# Mutating a nanobody against an archaeal TrmB-domain protein

The target is the transcription regulator TrmB N-terminal domain-containing protein from Archaeoglobus sulfaticallidus.

Target sequence: MFYPYYDFDCDVAITEIRGLLKKKSEVKIVKAKLTVDACINALVSAQRESVKLILHVPQKISDAEAEAFKLLLTMDSLTVASLASLLSCSEAKARKLLQGLTARGLARQVKVGRQIQYEPGVNIPHPSALAGISMLYELKDGEPVGEKLLPPSISVNDAERMLKMIWDVKLSDYRLVYYPYHIWKTYEGGKEGIVAVDALTGNVNDFVSKLLAKTILFH

Starting nanobody, numbered sequentially along the chain: QVQLQESGGGLVQAGGSLRLSCAASGRTFSINIMGWFRQAPGKEREFVATIRLGNGDTYYTDSVKGRFTISRDNAKNTVYLQMNSLKPDDTAVYYCAASNRVSSRGFYPEDYDYWGQGTQVTVSS

Predicted structure:
């Protein structure tokens, strides 16, 4: 089975933020290769073992929540007041945005004395710690012949929006890459399962196994 | 509906200083971010500095941090770029830009809706 990924060539702005809310920040723009799972719209990284899930947000978030999340990742900590100032919005709206992120596990509330702060609820690696599929493997042009091919379920624009939720990025180019998995049906206690073996590394990919089990066995 | 006019460019010796001004007119109350970009001959337009008008946060490209300062007039329709310790490599056309978008920090030209016509800065050795 061939699994779809978007492999992006992009510029990523790396912001170094120091001290308090009113900061003079240095920005360095670096080139990166970022990969998105084209079925579930998840940030992934090519790794020695297999393709690793980095971030998946299964529920769609609003554009305002996405901007608040990006600011939270950039600032490492926000209050309702500081987010309201950054977005030029009311504290009531900023509170609702932070509560929405918290409900999704993207933020966590922390008390520091009498002050309530919000921190990222997830760990996002620096772009230099991520690898695109083309960084580890030589790509061949064209589509696989005679093999089952899983079509992408999300658009390039959806993938771009998800990446912009995490970083200030500019996408310059992309490729739709089909990644080979060997699929094994399993029977354990009378229950069907799926094991996806990465055809390039030979390792089981547990996340792809669980995803394909939901897709293949419940149809 | 927003017009931007740069001024303050010119010829200066290396180590010298210039102050660029950008006056905004029209429907300026919706502007969230203003910034400066520069373009040298044969090169892409590059980010120099931005300021978020709501909270005054500033961002600088690494090659100009410590030498350049972006600031804003209290009247809120003018931003400045103070350029100190100028180098020949700072020679470019400098563009003012503005955006009404809240979702961007303005590091890329595509983040901006409004542009000035540019002002030439030439730094001689």
């Amino acid at each position: 089975m061939f699994y779809p990924y978007y492999d992006f060539d992009c510029d990523v702005a790396i912001t170094e933020i120091r001290g308090l809310l009113k900061k003079k920040s240095e920005v360095k723009i670096v080139k990166a290769k970022l990969t998105v799972d084209a079925c579930i719209n998840a940030l992934v990284s090519a790794q020695r073992e297999s393709v690793k899930l980095i971030l998946h947000v299964p529920q769609k978030i609003s554009d305002a929540e996405a901007e608040a999340f990006k600011l939270l990742l950039t600032m490492d900590s926000l209050t309702v007041a500081s987010l309201a100032s950054l977005l030029s919005c009311s504290e009531a709206k900023a509170r609702k945005l932070l509560q929405g992120l918290t409900a999704r596990g993207l933020a966590r509330q922390v008390k520091v004395g009498r002050q309530i702060q919000y921190e990222p609820g997830v760990n996002i690696p620096h772009p230099s710690a991520l690898a695109g599929i083309s960084m580890l493997y030589e790509l061949k042009d064209g589509e696989p012949v005679g093999e089952k091919l899983l079509p992408p379920s999300i658009s390039v624009n959806d993938a771009e929006r998800m990446l912009k939720m995490i970083w200030d990025v500019k996408l310059s180019d992309y490729r739709l890459v089909y990644y080979p998995y060997h699929i094994w049906k399993t029977y354990e206690g009378g229950k069907e399962g799926i094991v996806a073996v990465d055809a390039l590394t030979g390792n089981v990919n547990d996340f792809v196994s669980k995803l394909l089990a939901k897709t293949i066995l419940f149809h | 509906q927003v017009q931007l006019q740069e001024s303050g460019g010119g010829l200066v010796q290396a180590g010298g200083s210039l102050r660029l001004s950008c006056a905004a007119s029209g429907r300026t109350f919706s502007i969230n971010i203003m910034g400066w970009f520069r373009q040298a001959p044969g090169k892409e337009r590059e980010f120099v500095a931005t300021i978020r008008l709501g909270n005054g946060d500033t961002y600088y490209t690494d090659s100009v941090k410590g030498r350049f300062t972006i600031s804003r007039d209290n009247a809120k329709n003018t931003v400045y770029l103070q350029m100190n310790s100028l180098k020949p490599d700072d020679t470019a056309v400098y563009y003012c830009a503005a955006s009404n978008r809240v979702s961007s920090r303005g590091f890329y030209p595509e983040d901006y809706d409004y542009w000035g016509q540019g002002t030439q800065v030439t730094v001689s050795s």

Every structure and binding effect described here is computed rather than measured.

## 1. What does changing arginine 52 to histidine do?

Prediction: The variant ranks higher and becomes the parent for the next mutation.

In the nanobody's CDR2, Arg52 touches target Leu86 and hydrogen-bonds to its backbone, whereas histidine finds no lasting partner. Elsewhere, binder Asp57 and Asp62 meet target Lys23 and Lys28, and binder Arg105 trades target Thr74 for a salt bridge with Glu67. Binder Ser103 loses its hydrogen bond to target Lys70. Any benefit therefore seems indirect.

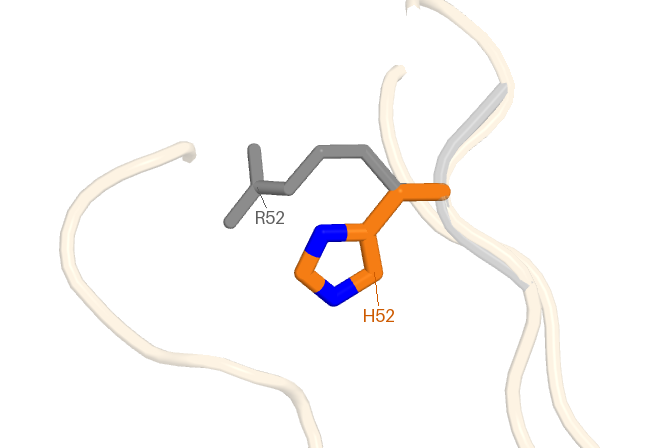
Arginine 52 to histidine, with the old side chain in gray overlaid on the new in orange; target residues, blue in close-ups, are too distant to appear here. Each close-up shows one of several predicted models, with close polar atoms joined by dashes; only those that persist from model to model count as bonds in the text.

## 2. What happens on mutating tyrosine 108 to glycine?

Prediction: Predicted binding is far weaker, and the parent stays.

Tyr108 in CDR3 lies against target Asp11, Ile29, Asp168, Val169 and Lys170, and hydrogen-bonds to the backbones of Asp11, Ala13 and Asp168. With glycine, no reliable binding pose emerges. Removing the ring probably empties this site and loosens the loop.

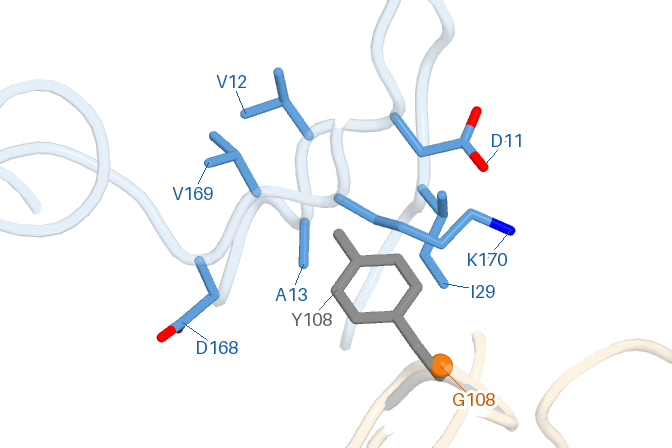
Tyrosine 108 to glycine, overlaid on the parent's pose near target Asp11, Ile29 and Val169.

## 3. How about threonine 58 to isoleucine, asparagine 100 to lysine, arginine 105 to isoleucine and tyrosine 108 to isoleucine?

Prediction: This combination ranks far worse and is dropped.

The variant cannot be placed with confidence. In the parent, Thr58 pairs with the backbone of target Lys23 and Ser25, Arg105 bridges to target Glu67 and Asp168, and Asn100 has no stable contact. Isoleucine supplies neither the charge of binder Arg105 nor the flat ring of Tyr108, but the individual effects cannot be separated.

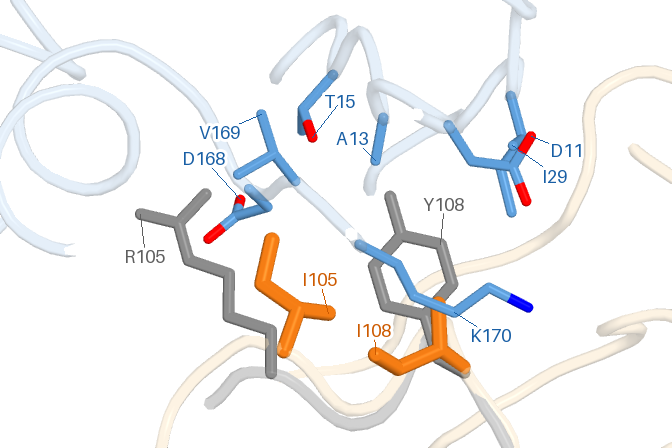
Tyrosine 108 and arginine 105 to isoleucine, on the parent's pose beside target Thr15, Ile29 and Asp168.

## 4. What follows from phenylalanine 107 to glutamate?

Prediction: Predicted affinity decreases sharply, so phenylalanine stays.

This CDR3 ring rests on target Ala13, Val27 and Asp168. Glutamate would put a negative charge against two nonpolar side chains and another acid, which may explain why no convincing complex forms.

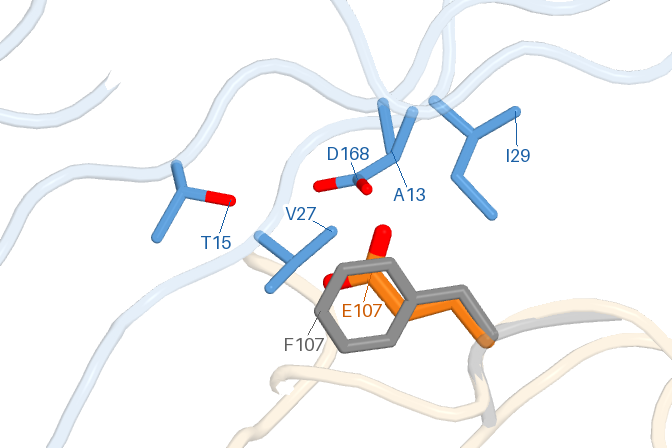
Phenylalanine 107 to glutamate, on the parent's pose near target Ala13, Val27 and Asp168.

## 5. What about threonine 58 to aspartate, tyrosine 59 to serine, tyrosine 108 to isoleucine and glutamate 110 to tryptophan?

Prediction: The set ranks far lower, leaving the parent in place.

Binder Tyr59 covers target Thr15, Ser25 and Val27, while binder Glu110 forms a salt bridge with target Lys170. The variant gives up that charge pair and both tyrosine rings, and has no dependable pose. Lost packing is a plausible cause, though no single mutation can be blamed.

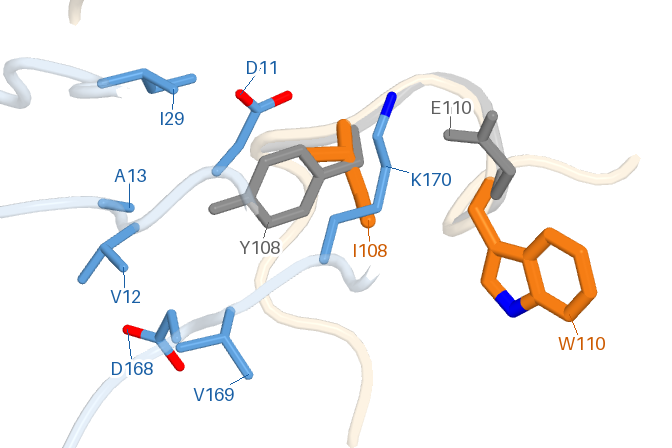
Glutamate 110 to tryptophan and tyrosine 108 to isoleucine, on the parent's pose by target Ile29 and Lys170.

## 6. How does arginine 105 to glycine fare?

Prediction: Modelled binding is much weaker, and arginine is retained.

Glycine cannot make this CDR3 residue's salt bridges to target Glu67 and Asp168, and the nanobody's placement becomes uncertain. Charge need not be the explanation, however: glycine also frees the backbone, which could unsettle the loop carrying binder Phe107 and Tyr108.

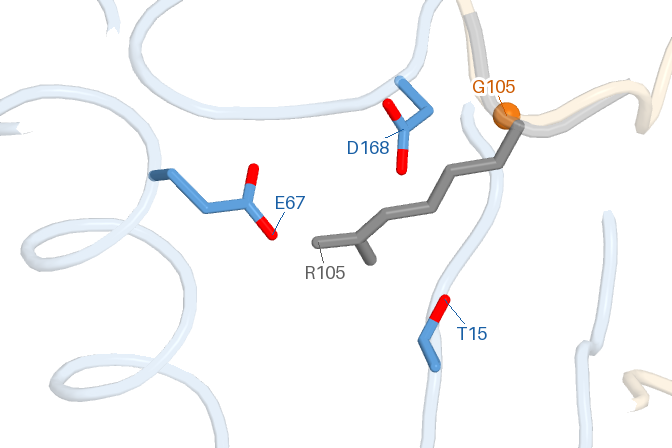
Arginine 105 to glycine, on the parent's pose with target Thr15, Glu67 and Asp168.

## 7. What is the effect of tyrosine 108 to phenylalanine?

Prediction: Predicted affinity increases, making this the new parent.

Removing the hydroxyl costs the hydrogen bonds to the target backbone, but the ring keeps its packing partners and adds target Val12 and Ala13. The site seems to suit a purely nonpolar ring, perhaps because the hydroxyl's bonds do not repay the cost of taking it out of water. Binder Asn55 also gains a backbone hydrogen bond to target Lys23, while binder Arg105 loses its bridge to target Glu67.

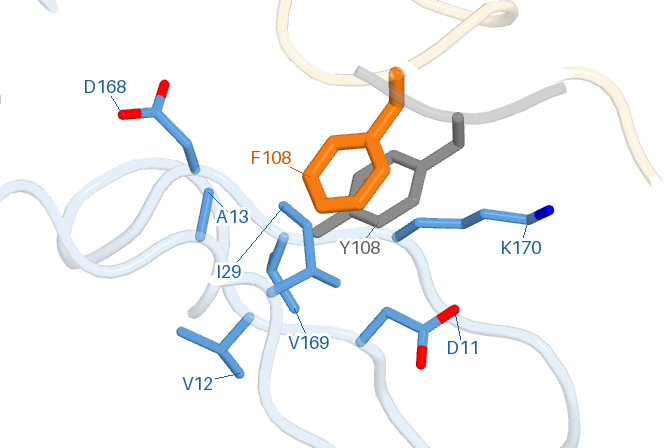
Tyrosine 108 to phenylalanine among target Val12, Ala13, Ile29 and Val169.

## 8. What comes of aspartate 57 to glycine, tyrosine 59 to arginine, valine 102 to leucine and phenylalanine 108 to tyrosine?

Prediction: Together they rank much worse, and none is kept.

No trustworthy pose is found. The mutations remove binder Asp57's salt bridge to target Lys23, put a charge where binder Tyr59 covers target Val27, and restore the hydroxyl at 108. Binder Val102 only grazes target Glu67 in the parent. Any of these changes could contribute.

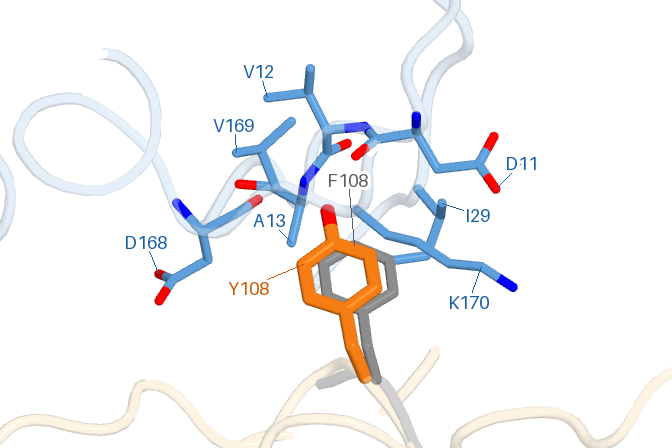
Phenylalanine 108 to tyrosine, on the parent's pose near target Asp11, Ala13 and Asp168.

## 9. What does asparagine 100 to arginine do?

Prediction: The ranking is essentially unchanged, as is the parent.

Neither side chain at this CDR3 position holds a contact with the target, which probably explains the tolerance. Binder Arg105 picks up a hydrogen bond to target Thr74 without evident benefit.

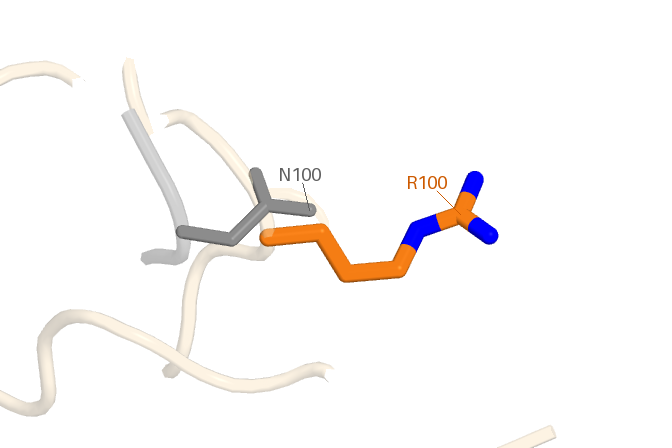
Asparagine 100 to arginine, with no target residue near enough to show.

## 10. How about glycine 56 to isoleucine, aspartate 57 to lysine, serine 103 to arginine and phenylalanine 107 to tryptophan?

Prediction: Computed affinity decreases greatly, and the parent stands.

In the parent, Gly56 brushes target Lys23, Asp57 pairs with that lysine, and Ser103 contacts target Glu67 and Lys70. The variant has no well-defined pose. Binder Lys57 may repel target Lys23, and tryptophan may be too bulky for the site at target Ala13 and Val27, but neither idea is tested alone.

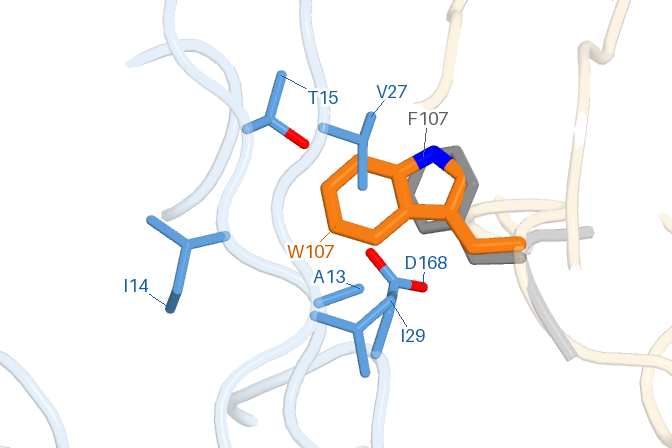
Phenylalanine 107 to tryptophan, on the parent's pose beside target Ala13, Val27 and Ile29.

## 11. What happens with histidine 52 to lysine, glycine 56 to phenylalanine, threonine 58 to serine and tyrosine 59 to phenylalanine?

Prediction: This CDR2 variant ranks lower and is set aside.

Binder Phe59 still covers target Thr15, Ser25 and Val27, binder residue 52 stays out of steady contact, and residue 56 still skims target Lys23. Binder Ser58 keeps a hydrogen bond to that lysine's backbone but loses the backbone-to-backbone pairing with it, and binder Asn55's bond to it disappears. A looser hold on this target loop may be the cost.

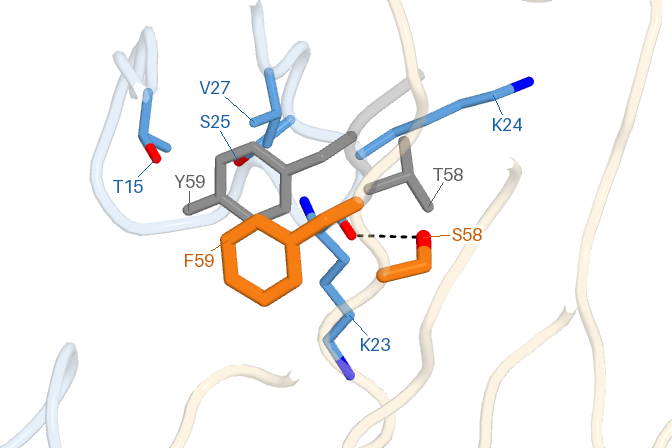
Tyrosine 59 to phenylalanine and threonine 58 to serine, alongside target Thr15, Lys23, Ser25 and Val27.

## 12. What about phenylalanine 29 to aspartate, isoleucine 33 to threonine, histidine 52 to arginine and tyrosine 112 to methionine?

Prediction: Predicted binding is stronger, and all four mutations carry forward.

The restored Arg52 again hydrogen-bonds to the backbone of target Leu86. Positions 29 and 33 in CDR1 and 112 in CDR3 have no persistent target contact before or after. Since histidine ranked above arginine earlier, the regained bond cannot simply take the credit, and the contacts leave this gain unexplained.

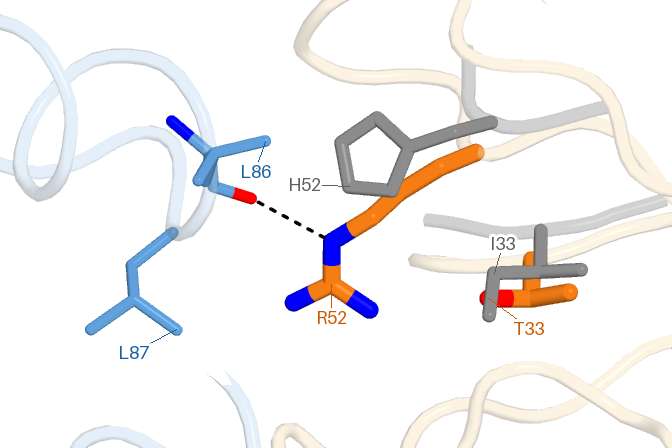
Histidine 52 to arginine and isoleucine 33 to threonine, with target Leu86 and Leu87.

## 13. How does glutamate 110 to alanine fare?

Prediction: It ranks about level with the parent, which keeps its glutamate.

Alanine gives up the packing and salt bridge with target Lys170. Meanwhile binder Val102 reaches target Leu71, and binder Asp111 comes close to the like-charged target Asp168. The bridge appears dispensable, as is common when water competes for charged groups.

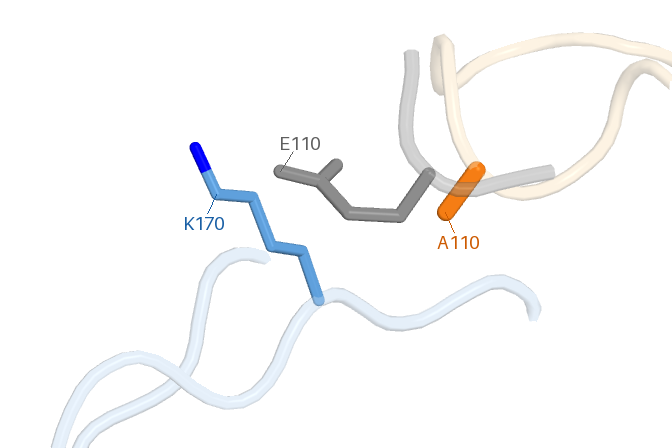
Glutamate 110 to alanine beside target Lys170.

## 14. What follows from phenylalanine 108 to tyrosine on its own?

Prediction: Predicted affinity decreases, so Phe108 remains.

The hydrogen bonds to the backbones of target Asp11, Ala13 and Asp168 return, while packing against Val12 and Ala13 is lost. This mirrors variant 7 in a different parent, supporting the idea that close nonpolar contact is worth more here than extra hydrogen bonds.

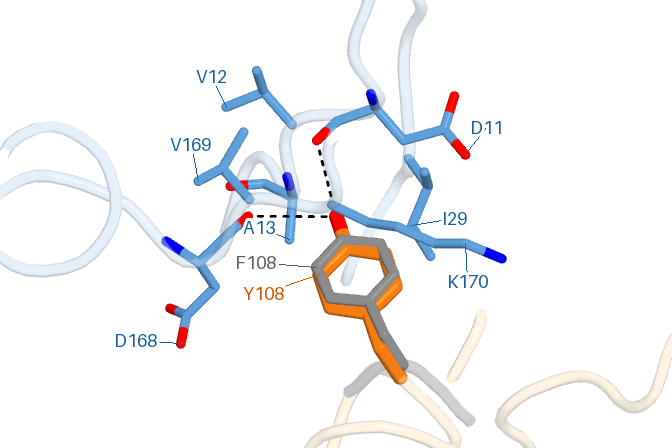
Phenylalanine 108 to tyrosine among target Asp11, Val12, Ala13 and Asp168.

## 15. What is the effect of arginine 105 to proline?

Prediction: Expected binding holds roughly steady, and the parent is retained.

The salt bridge to target Asp168 shrinks to a glancing contact, and binder Val102 now meets target Leu86. A positive charge at 105 thus seems optional in this parent. Rigid proline is tolerated where flexible glycine was not, hinting that loop shape matters, although the two were tested in different parents.

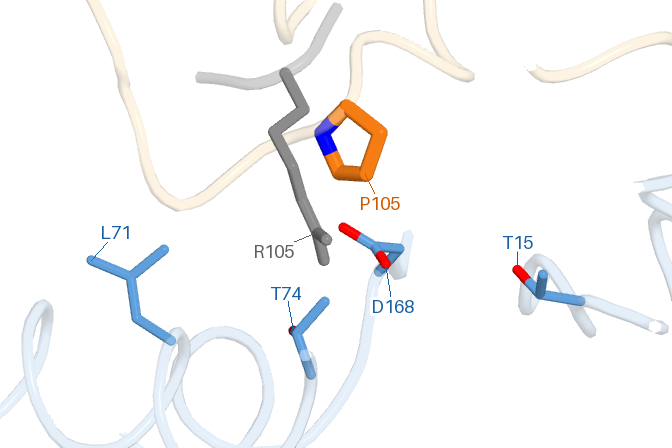
Arginine 105 to proline near target Leu71, Thr74 and Asp168.

## 16. What comes of arginine 105 to glycine, phenylalanine 108 to tyrosine, methionine 112 to tyrosine and aspartate 113 to asparagine?

Prediction: The variant ranks far lower and is discarded.

The nanobody shifts on the target. Its Gly105 scarcely reaches target Asp168, its Tyr108 regains hydrogen bonds but stops packing against target Val12, Ala13 and Asp168, and its Ser103 leaves target Glu67. Binder positions 112 and 113 remain without stable contacts. The mutations at 105 and 108 were each unfavorable alone, making them the likeliest causes.

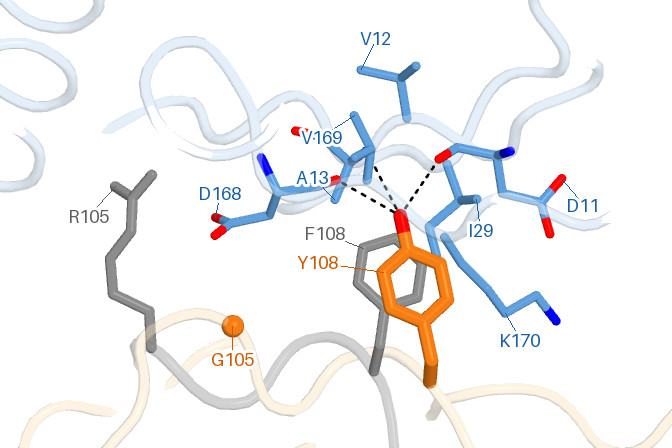
Phenylalanine 108 to tyrosine and arginine 105 to glycine, with target Val12, Ala13 and Asp168.

## 17. How about arginine 52 to valine, glycine 54 to glutamine, serine 103 to lysine and arginine 105 to tyrosine?

Prediction: Predicted binding is weaker, and the parent stays.

Binder Val52 lacks the bond to target Leu86, and position 54 still has no firm contact. Binder Lys103 touches target Asp63 instead of Glu67, while binder Tyr105 exchanges the bridge to target Asp168 for packing and a hydrogen bond with Glu67. Binder Asn55 also loses its bond to target Lys23, and binder Phe108 its contact with target Val12. The new contacts apparently fail to offset these losses.

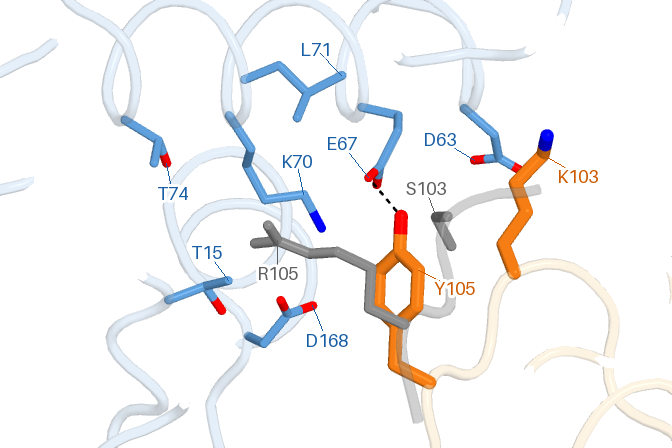
Arginine 105 to tyrosine and serine 103 to lysine, near target Asp63, Glu67 and Asp168.

## The resulting design

Variant 12 is the best overall and ranks far better than the start, with moderate confidence in its predicted interface. Its net mutations are phenylalanine 29 to aspartate, isoleucine 33 to threonine, tyrosine 108 to phenylalanine and tyrosine 112 to methionine.

Final sequence: QVQLQESGGGLVQAGGSLRLSCAASGRTDSINTMGWFRQAPGKEREFVATIRLGNGDTYYTDSVKGRFTISRDNAKNTVYLQMNSLKPDDTAVYYCAASNRVSSRGFFPEDMDYWGQGTQVTVSS

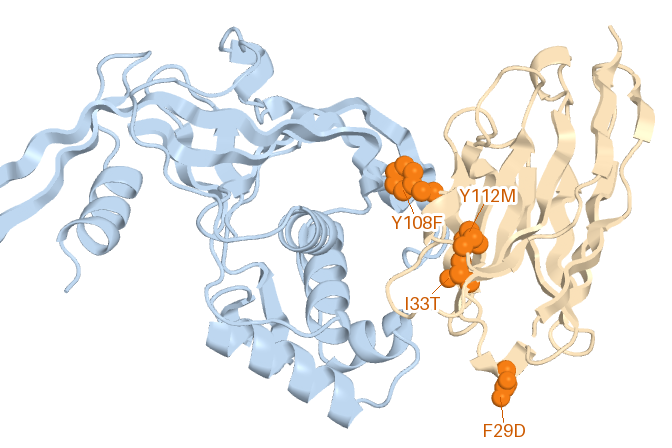
The whole complex, with the target pale blue, the nanobody pale orange and side chains that differ from the start as orange spheres.

## What this target wants from a binder

The predictions most clearly favor two phenylalanines in CDR3. Binder Phe107 covers target Ala13 and Val27, while binder Phe108 sits among target Val12, Ala13, Ile29 and Val169. At 108, phenylalanine ranks above tyrosine and tyrosine far above glycine. At 107, glutamate is strongly disfavored.

The best-ranked design also pairs the backbones of binder Thr58, Tyr60 and Asp62 with target Lys23, Ser25 and Val27. Binder Phe47 and Tyr59 add aromatic packing on target Val27, and the acidic binder Asp57 meets target Lys23. Preserving this arrangement looks prudent, although positions 57 to 59 were changed only in combinations and the framework contacts were never mutated.

Salt bridges from CDR3 appear more negotiable, since alanine at binder 110 and proline at 105 each leave predicted affinity about the same. Overall, the predictions favor keeping the backbone pairing and both nonpolar rings, and avoiding glycine at 105 or 108, an acid at 107 and a hydroxyl on the ring at 108.